Designing a minibinder for a Vibrio ribosomal protein alanine acetyltransferase

A tryptophan on a β-strand, flanked by glutamates, marks the binding site on this target, the [ribosomal protein bS18]-alanine N-acetyltransferase of Vibrio. The binder is a 64-residue miniprotein with four strands. Every structure here is predicted, and every binding outcome is calculated from those models rather than measured.

Target sequence: MPNLIPLASTHLDSVWQIESTAHTHPWKRSMIDDLASRGAMHFAFEDDEQLVGYFYAQNIVGEVTLLNVAVAPEKQGQGIGTQLIESFIELCESQNVESIWLEVRDSNKKAQALYLNAGFNEVDRRRNYYPTATGREDAIIMSYLCL

Starting binder: MRVRIEYKEVPIKIRGRKYKASVTSIRIYDDDDDDDDPVYKILALIVYNPKTGKLVFFKVRRFR

Folding the sequences together gives this model.
Amino acid sequence: MPNLIPLASTHLDSVWQIESTAHTHPWKRSMIDDLASRGAMHFAFEDDEQLVGYFYAQNIVGEVTLLNVAVAPEKQGQGIGTQLIESFIELCESQNVESIWLEVRDSNKKAQALYLNAGFNEVDRRRNYYPTATGREDAIIMSYLCL
Amino acid sequence: MRVRIEYKEVPIKIRGRKYKASVTSIRIYDDDDDDDDPVYKILALIVYNPKTGKLVFFKVRRFR
Repeated sequence: MPNLIPLASTHLDSVWQIESTAHTHPWKRSMIDDLASRGAMHFAFEDDEQLVGYFYAQNIVGEVTLLNVAVAPEKQGQGIGTQLIESFIELCESQNVESIWLEVRDSNKKAQALYLNAGFNEVDRRRNYYPTATGREDAIIMSYLCL
Repeated sequence: MRVRIEYKEVPIKIRGRKYKASVTSIRIYDDDDDDDDPVYKILALIVYNPKTGKLVFFKVRRFR
């Protein structure tokens, strides 16, 4: 079973390779490299010392924002995304997090299903928030409440 | 600045139990915008047990 390891500079080239191939709309490399932001909660997901996924999150006084999450394309379809999200939630609960928040493109139905199955709820939308090649699409706001 | 306020109720589930969330979305626009892109979004989330009406969770969150 993969495990979480704090993201370090030694991971960043591998993270970048995954980021640039796993996402339709990847972050810029400079955002990937920024490990020292306020409340940074960034982790690598490793299986037998192999990077299989990662997440970037920010914890501000028990309010966590999940900013980016990815699974290596060659590892998709093996339940690793579920394991990663469950590990992230477990980490948040161990830190007495009150709530977890994320925004996801309306078109990204796979990620939405992953979050719903993990116990997130859709609570709102930001209409026409994300640009697309042909126009704009909604952001779905989802929350996991650590009651 | 222009302000639009929307209300809705959504069903939510927490550890298998059913609740309702009253969601107030406040969108704030620049005077120069024609209402496509708000400058800020504020969400007030009130989660309550629909059978008893008791408050379970409350949060106000700003989005950029």

Each step makes replacements in the parent sequence, the best binder so far, and is compared with it.

Step 1. Changing lysine 13 to methionine and lysine 59 to arginine leaves predicted binding about the same. Loop residue 13 hydrogen-bonds to the target's Asn121 through its backbone, which methionine does too. On strand 4, Arg59 stays against the target's Trp101 but loses the salt bridges to Glu63 and Glu98. The parent stays.

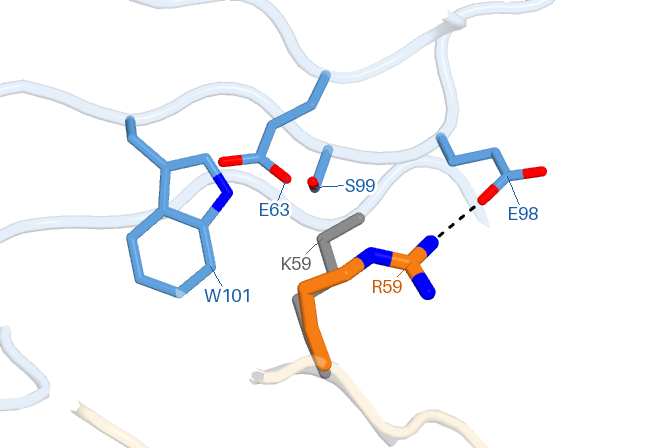
Lysine 59 to arginine near target Glu63, Glu98 and Trp101, with the old side chain gray, the new one orange and target residues blue. Throughout, dashed lines are the polar contacts of just the one model drawn; the text counts only contacts that most of the models share.

Step 2. Arginine 15 to lysine with serine 25 to threonine is predicted to impair binding. Lys15 keeps the loop's salt bridge to target Glu93 but drops the hydrogen bond to the Leu147 backbone. Thr25 still hydrogen-bonds to target Asp124, while the binder's Val23 loses contact there. Either replacement could be responsible, and neither is kept.

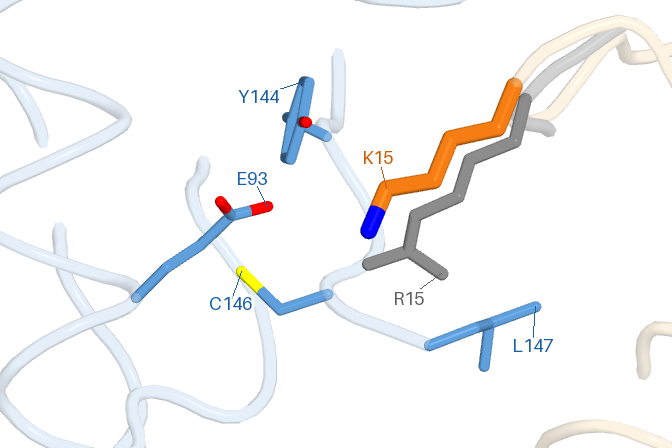
Arginine 15 to lysine near target Glu93 and Leu147.

Step 3. With aspartate 37 to glutamate and leucine 43 to methionine, predicted affinity holds roughly steady. Glu37 preserves the salt bridge to target Arg136. Met43, on strand 3, covers the target's Trp101 and Asp124 as leucine does and also reaches Val123. Both conserve the original chemistry, and the parent is unchanged.

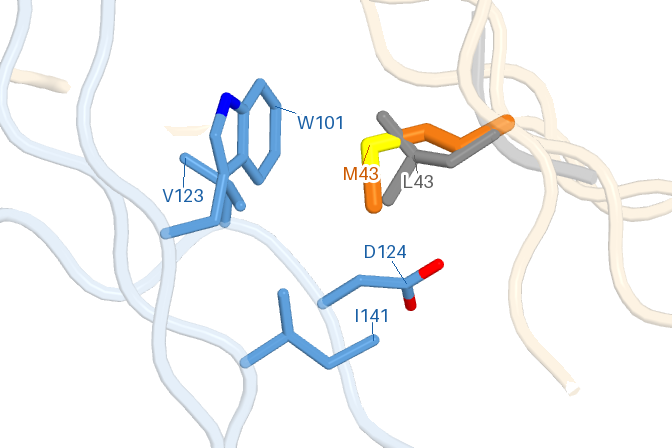
Leucine 43 to methionine near target Trp101, Val123 and Asp124.

Step 4. Isoleucine 12 to threonine plus arginine 61 to glutamate gives a far poorer predicted binder. In the parent, Ile12 rests on target Asn121, while Arg61, on strand 4, lies against Trp101, pairs with Glu63 and hydrogen-bonds to Thr65. The variant has no reliably modelled position. Repulsion between Glu61 and the target's Glu63 is a plausible cause, and the pair is discarded.

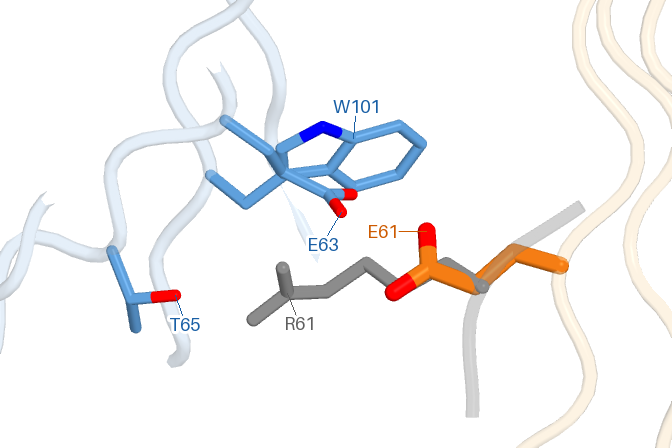
Arginine 61 to glutamate near target Glu63, Thr65 and Trp101.

Step 5. Replacing lysine 59 with isoleucine and arginine 61 with leucine is predicted to destabilize the complex greatly. Both still touch target Trp101, but the salt bridges to Glu63 and Glu98 and the bond to Thr65 vanish. Hydrocarbon alone apparently cannot satisfy this acidic patch, so the parent stands.

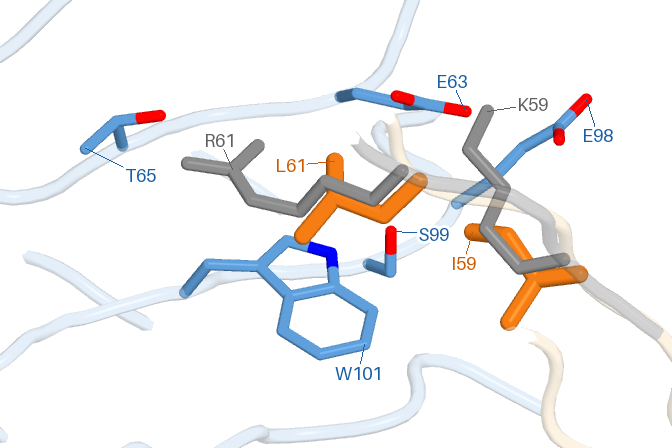
Lysine 59 to isoleucine and arginine 61 to leucine near target Glu63, Glu98 and Trp101.

Step 6. Predicted affinity falls steeply with isoleucine 12 to methionine and leucine 43 to arginine. Met12 extends its contacts to target Val123 and Leu145. Arg43 pairs with target Asp124, but the binder's Lys41 loses its own bridge there, and Val23 and Leu45 lose packing. The added charge may compete with Lys41. Both replacements are dropped.

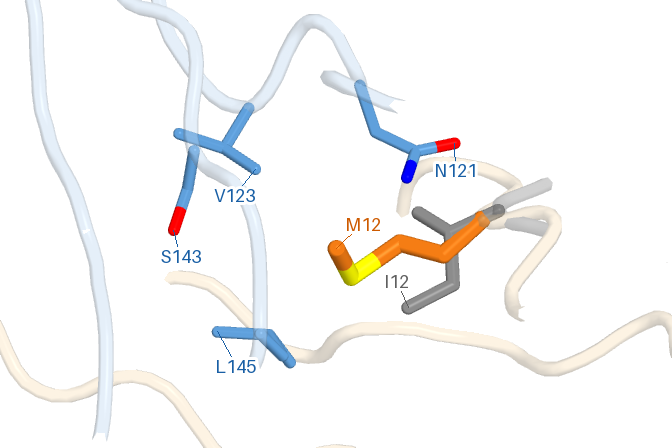
Isoleucine 12 to methionine near target Asn121, Val123 and Leu145.

Step 7. The variant with isoleucine 14 to valine and isoleucine 46 to lysine is predicted to bind better. The smaller Val14 gives up target Leu145 but holds Leu147, which the binder's Tyr19 now joins, perhaps because the loop resettles. Residue 46 makes no lasting target contact in either form, so the contacts explain little. This becomes the parent sequence.

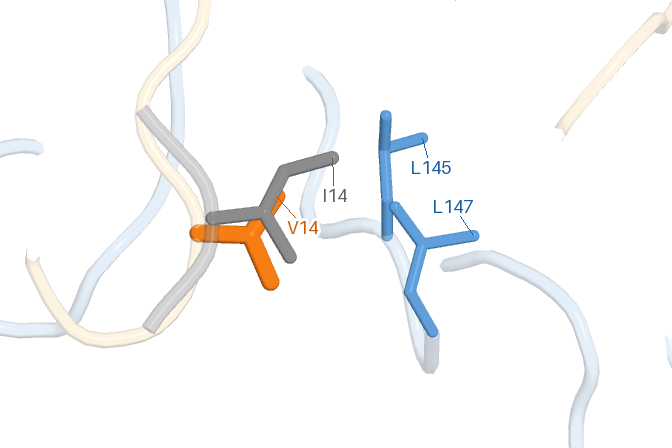
Isoleucine 14 to valine near target Leu145 and Leu147.

Step 8. Valine 14 to methionine and arginine 61 to tyrosine yield a design predicted to bind much worse. Met14 regains target Leu145. Tyr61 retains the contacts with target Trp101 and Thr65 but cannot form a salt bridge with Glu63. As in steps 4 and 5, losing the positive charge at 61 is the likely problem, though it never changes alone. The parent remains.

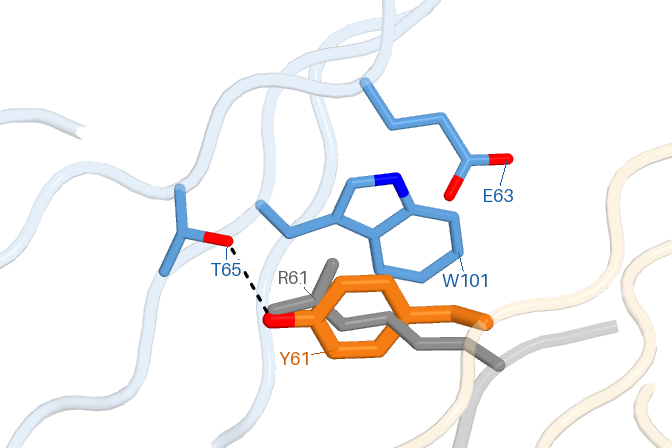
Arginine 61 to tyrosine near target Glu63, Thr65 and Trp101.

Step 9. Predicted affinity rises with aspartate 37 to valine and proline 38 to glutamate. In this parent, Asp37 only grazes target Asn128, and Pro38 has no stable contact. Val37 now nestles against Asn128 and Arg136, while Glu38 lies along Arg126 and Arg127 and hydrogen-bonds to the Arg127 backbone. Removing proline frees a backbone NH, which may help these loops pair. The binder's Arg27 also gains a bridge to target Asp124. Both replacements carry forward.

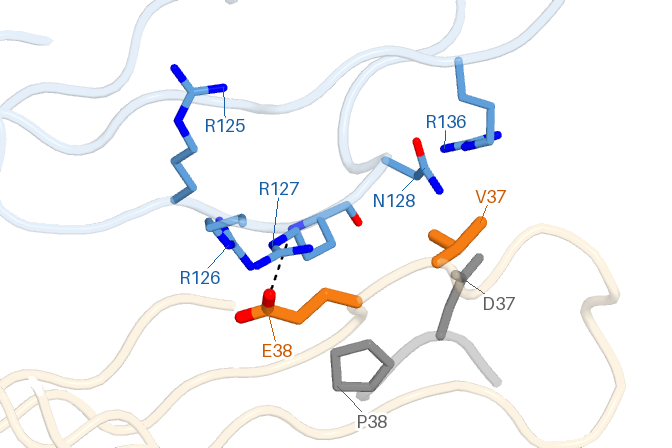
Aspartate 37 to valine and proline 38 to glutamate near target Arg126, Arg127, Asn128 and Arg136.

Step 10. Valine 39 to leucine with lysine 41 to serine, both on strand 3, makes a poorer predicted binder. Leu39 loses a marginal contact with target Arg126. Ser41 is too short to reproduce lysine's salt bridge to Asp124, its bond to the Arg125 backbone or its packing on Ile141. Those losses probably matter most, and the pair is rejected.

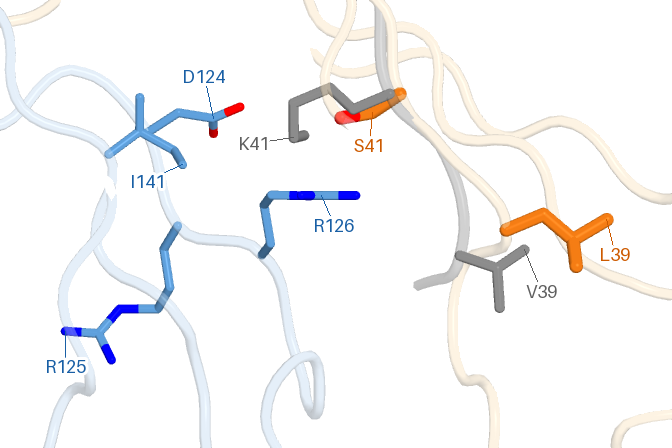
Valine 39 to leucine and lysine 41 to serine near target Asp124, Arg126 and Ile141.

Step 11. Arginine 4 to glutamate and lysine 59 to arginine make little difference to predicted binding. Neither residue at position 4, on strand 1, steadily touches the target. Arg59 keeps the bridge to target Glu98 while losing contact with Glu63 and Trp101. The parent is retained.

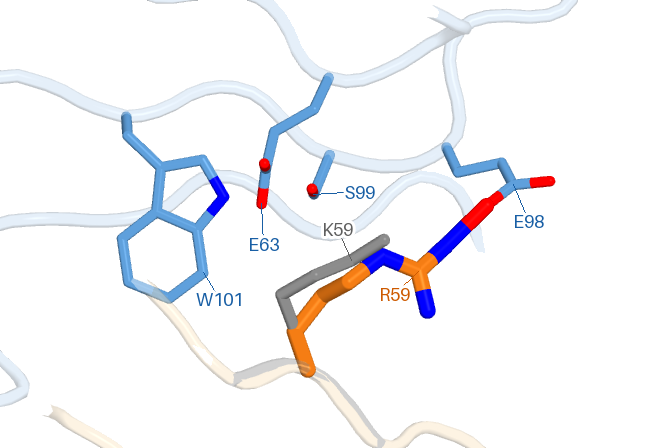
Lysine 59 to arginine near target Glu63, Glu98 and Trp101.

Step 12. When arginine 4 to glutamate accompanies valine 10 to isoleucine, predicted affinity stays level. Glu4 now pairs with target Arg127. The longer Ile10 settles onto target Val123, but the binder's Val23 leaves it, so this may simply exchange contacts. Neither replacement is adopted.

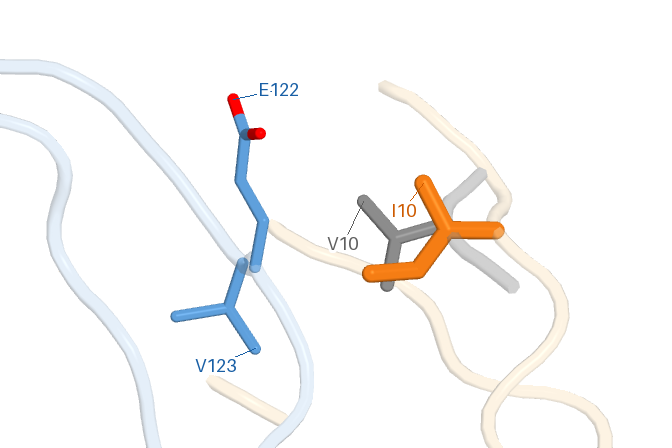
Valine 10 to isoleucine near target Glu122 and Val123.

Step 13. Arginine 15 to lysine with lysine 59 to arginine is predicted to bind about as well as the parent, which stays. Lys15 trades the bond to the target's Leu147 backbone for a bridge to Glu93, and Arg59 reproduces lysine's contacts. Lys15 is tolerated here, hinting that Thr25 contributes to the loss in step 2, although the parents differ.

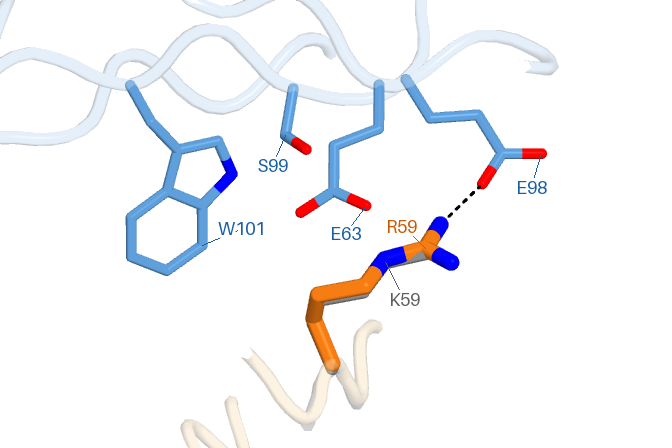
Lysine 59 to arginine beside target Glu63, Glu98, Ser99 and Trp101.

Step 14. Predicted binding hardly moves with valine 10 to serine and valine 23 to tyrosine. Ser10 abandons a faint contact with target Val123, which Tyr23 covers from strand 2 as valine does. The binder's Lys8 loses target Asp124, possibly offset by new packing on Leu145 and Val123. The parent continues.

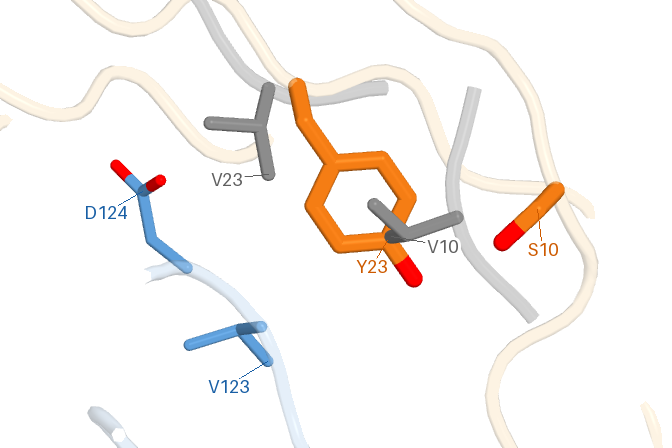
Valine 10 to serine and valine 23 to tyrosine near target Val123 and Asp124.

Step 15. Phenylalanine 57 to methionine and arginine 64 to histidine leave the complex's predicted stability similar. Met57 keeps target Leu145 and Leu147 but misses Ser99. His64 retains a backbone bond to target Arg126 while losing that to Tyr129. The binder's Arg61 also loses its Glu63 bridge, so that bridge alone cannot explain the earlier results at 61. Nothing carries forward.

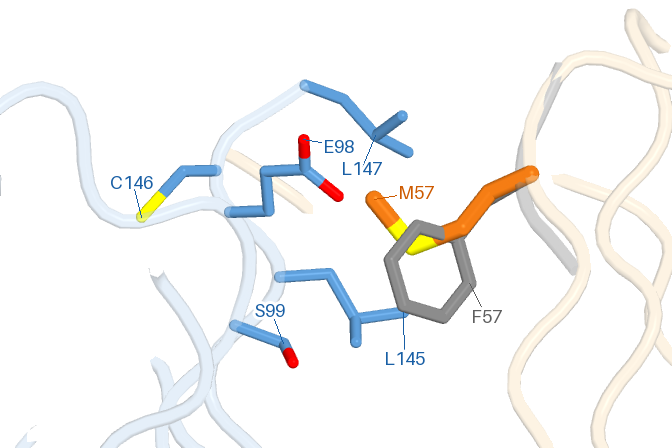
Phenylalanine 57 to methionine near target Ser99, Leu145 and Leu147.

Step 16. Leucine 45 to tyrosine together with phenylalanine 63 to asparagine is predicted to impair binding severely. Tyr45, on strand 3, keeps target Trp101 and Leu145 and adds Val123. Asn63, on strand 4, hydrogen-bonds to target Glu103 but leaves Trp101 and Ile141, and the binder's Arg61 loses Thr65. Lost aromatic packing is a likely cause, though tyrosine's bulk may contribute. The parent stands.

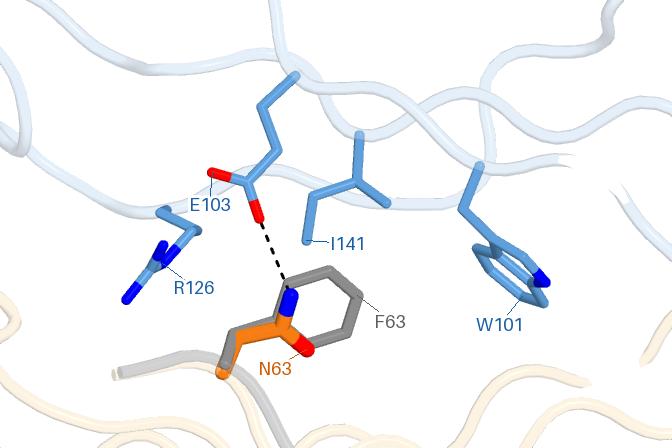
Phenylalanine 63 to asparagine near target Trp101, Glu103 and Ile141.

The best design comes from step 9 and carries Val14, Val37, Glu38 and Lys46. It is predicted to bind far better than the starting binder, with a confidently modelled interface.

Final binder: MRVRIEYKEVPIKVRGRKYKASVTSIRIYDDDDDDDVEVYKILALKVYNPKTGKLVFFKVRRFR

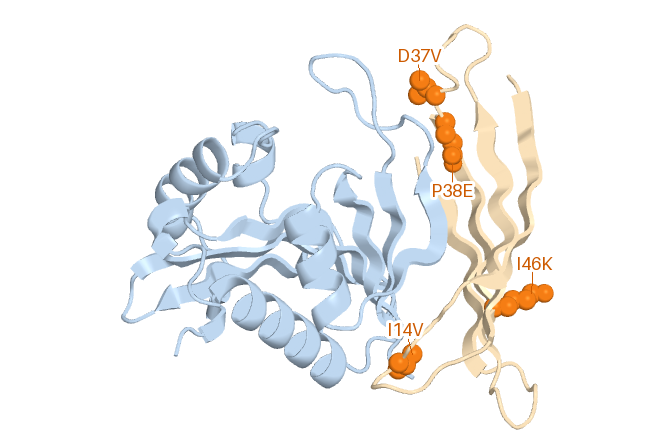
The final complex, with the target pale blue, the binder pale orange and side chains that differ from the start as orange spheres.

The predictions favor surrounding the target's Trp101 with nonpolar side chains at binder positions 43 and 45 and a phenylalanine at 63. Its acidic neighbors suit arginine at 61 and either lysine or arginine at 59. Target Asp124 is well served by the binder's Lys41, supported by Ser25 and Arg27. Target Leu145 and Leu147 suit hydrophobic residues at 14 and 57, while the loop around Arg127 and Asn128 favors the Val37 and Glu38 pair. Positions 4, 10 and 13 appear permissive. Although the replacements all come in pairs, the predictions argue against removing Arg61, shortening Lys41, putting a positive charge at 43, or exchanging the ring at 63 for a small polar group.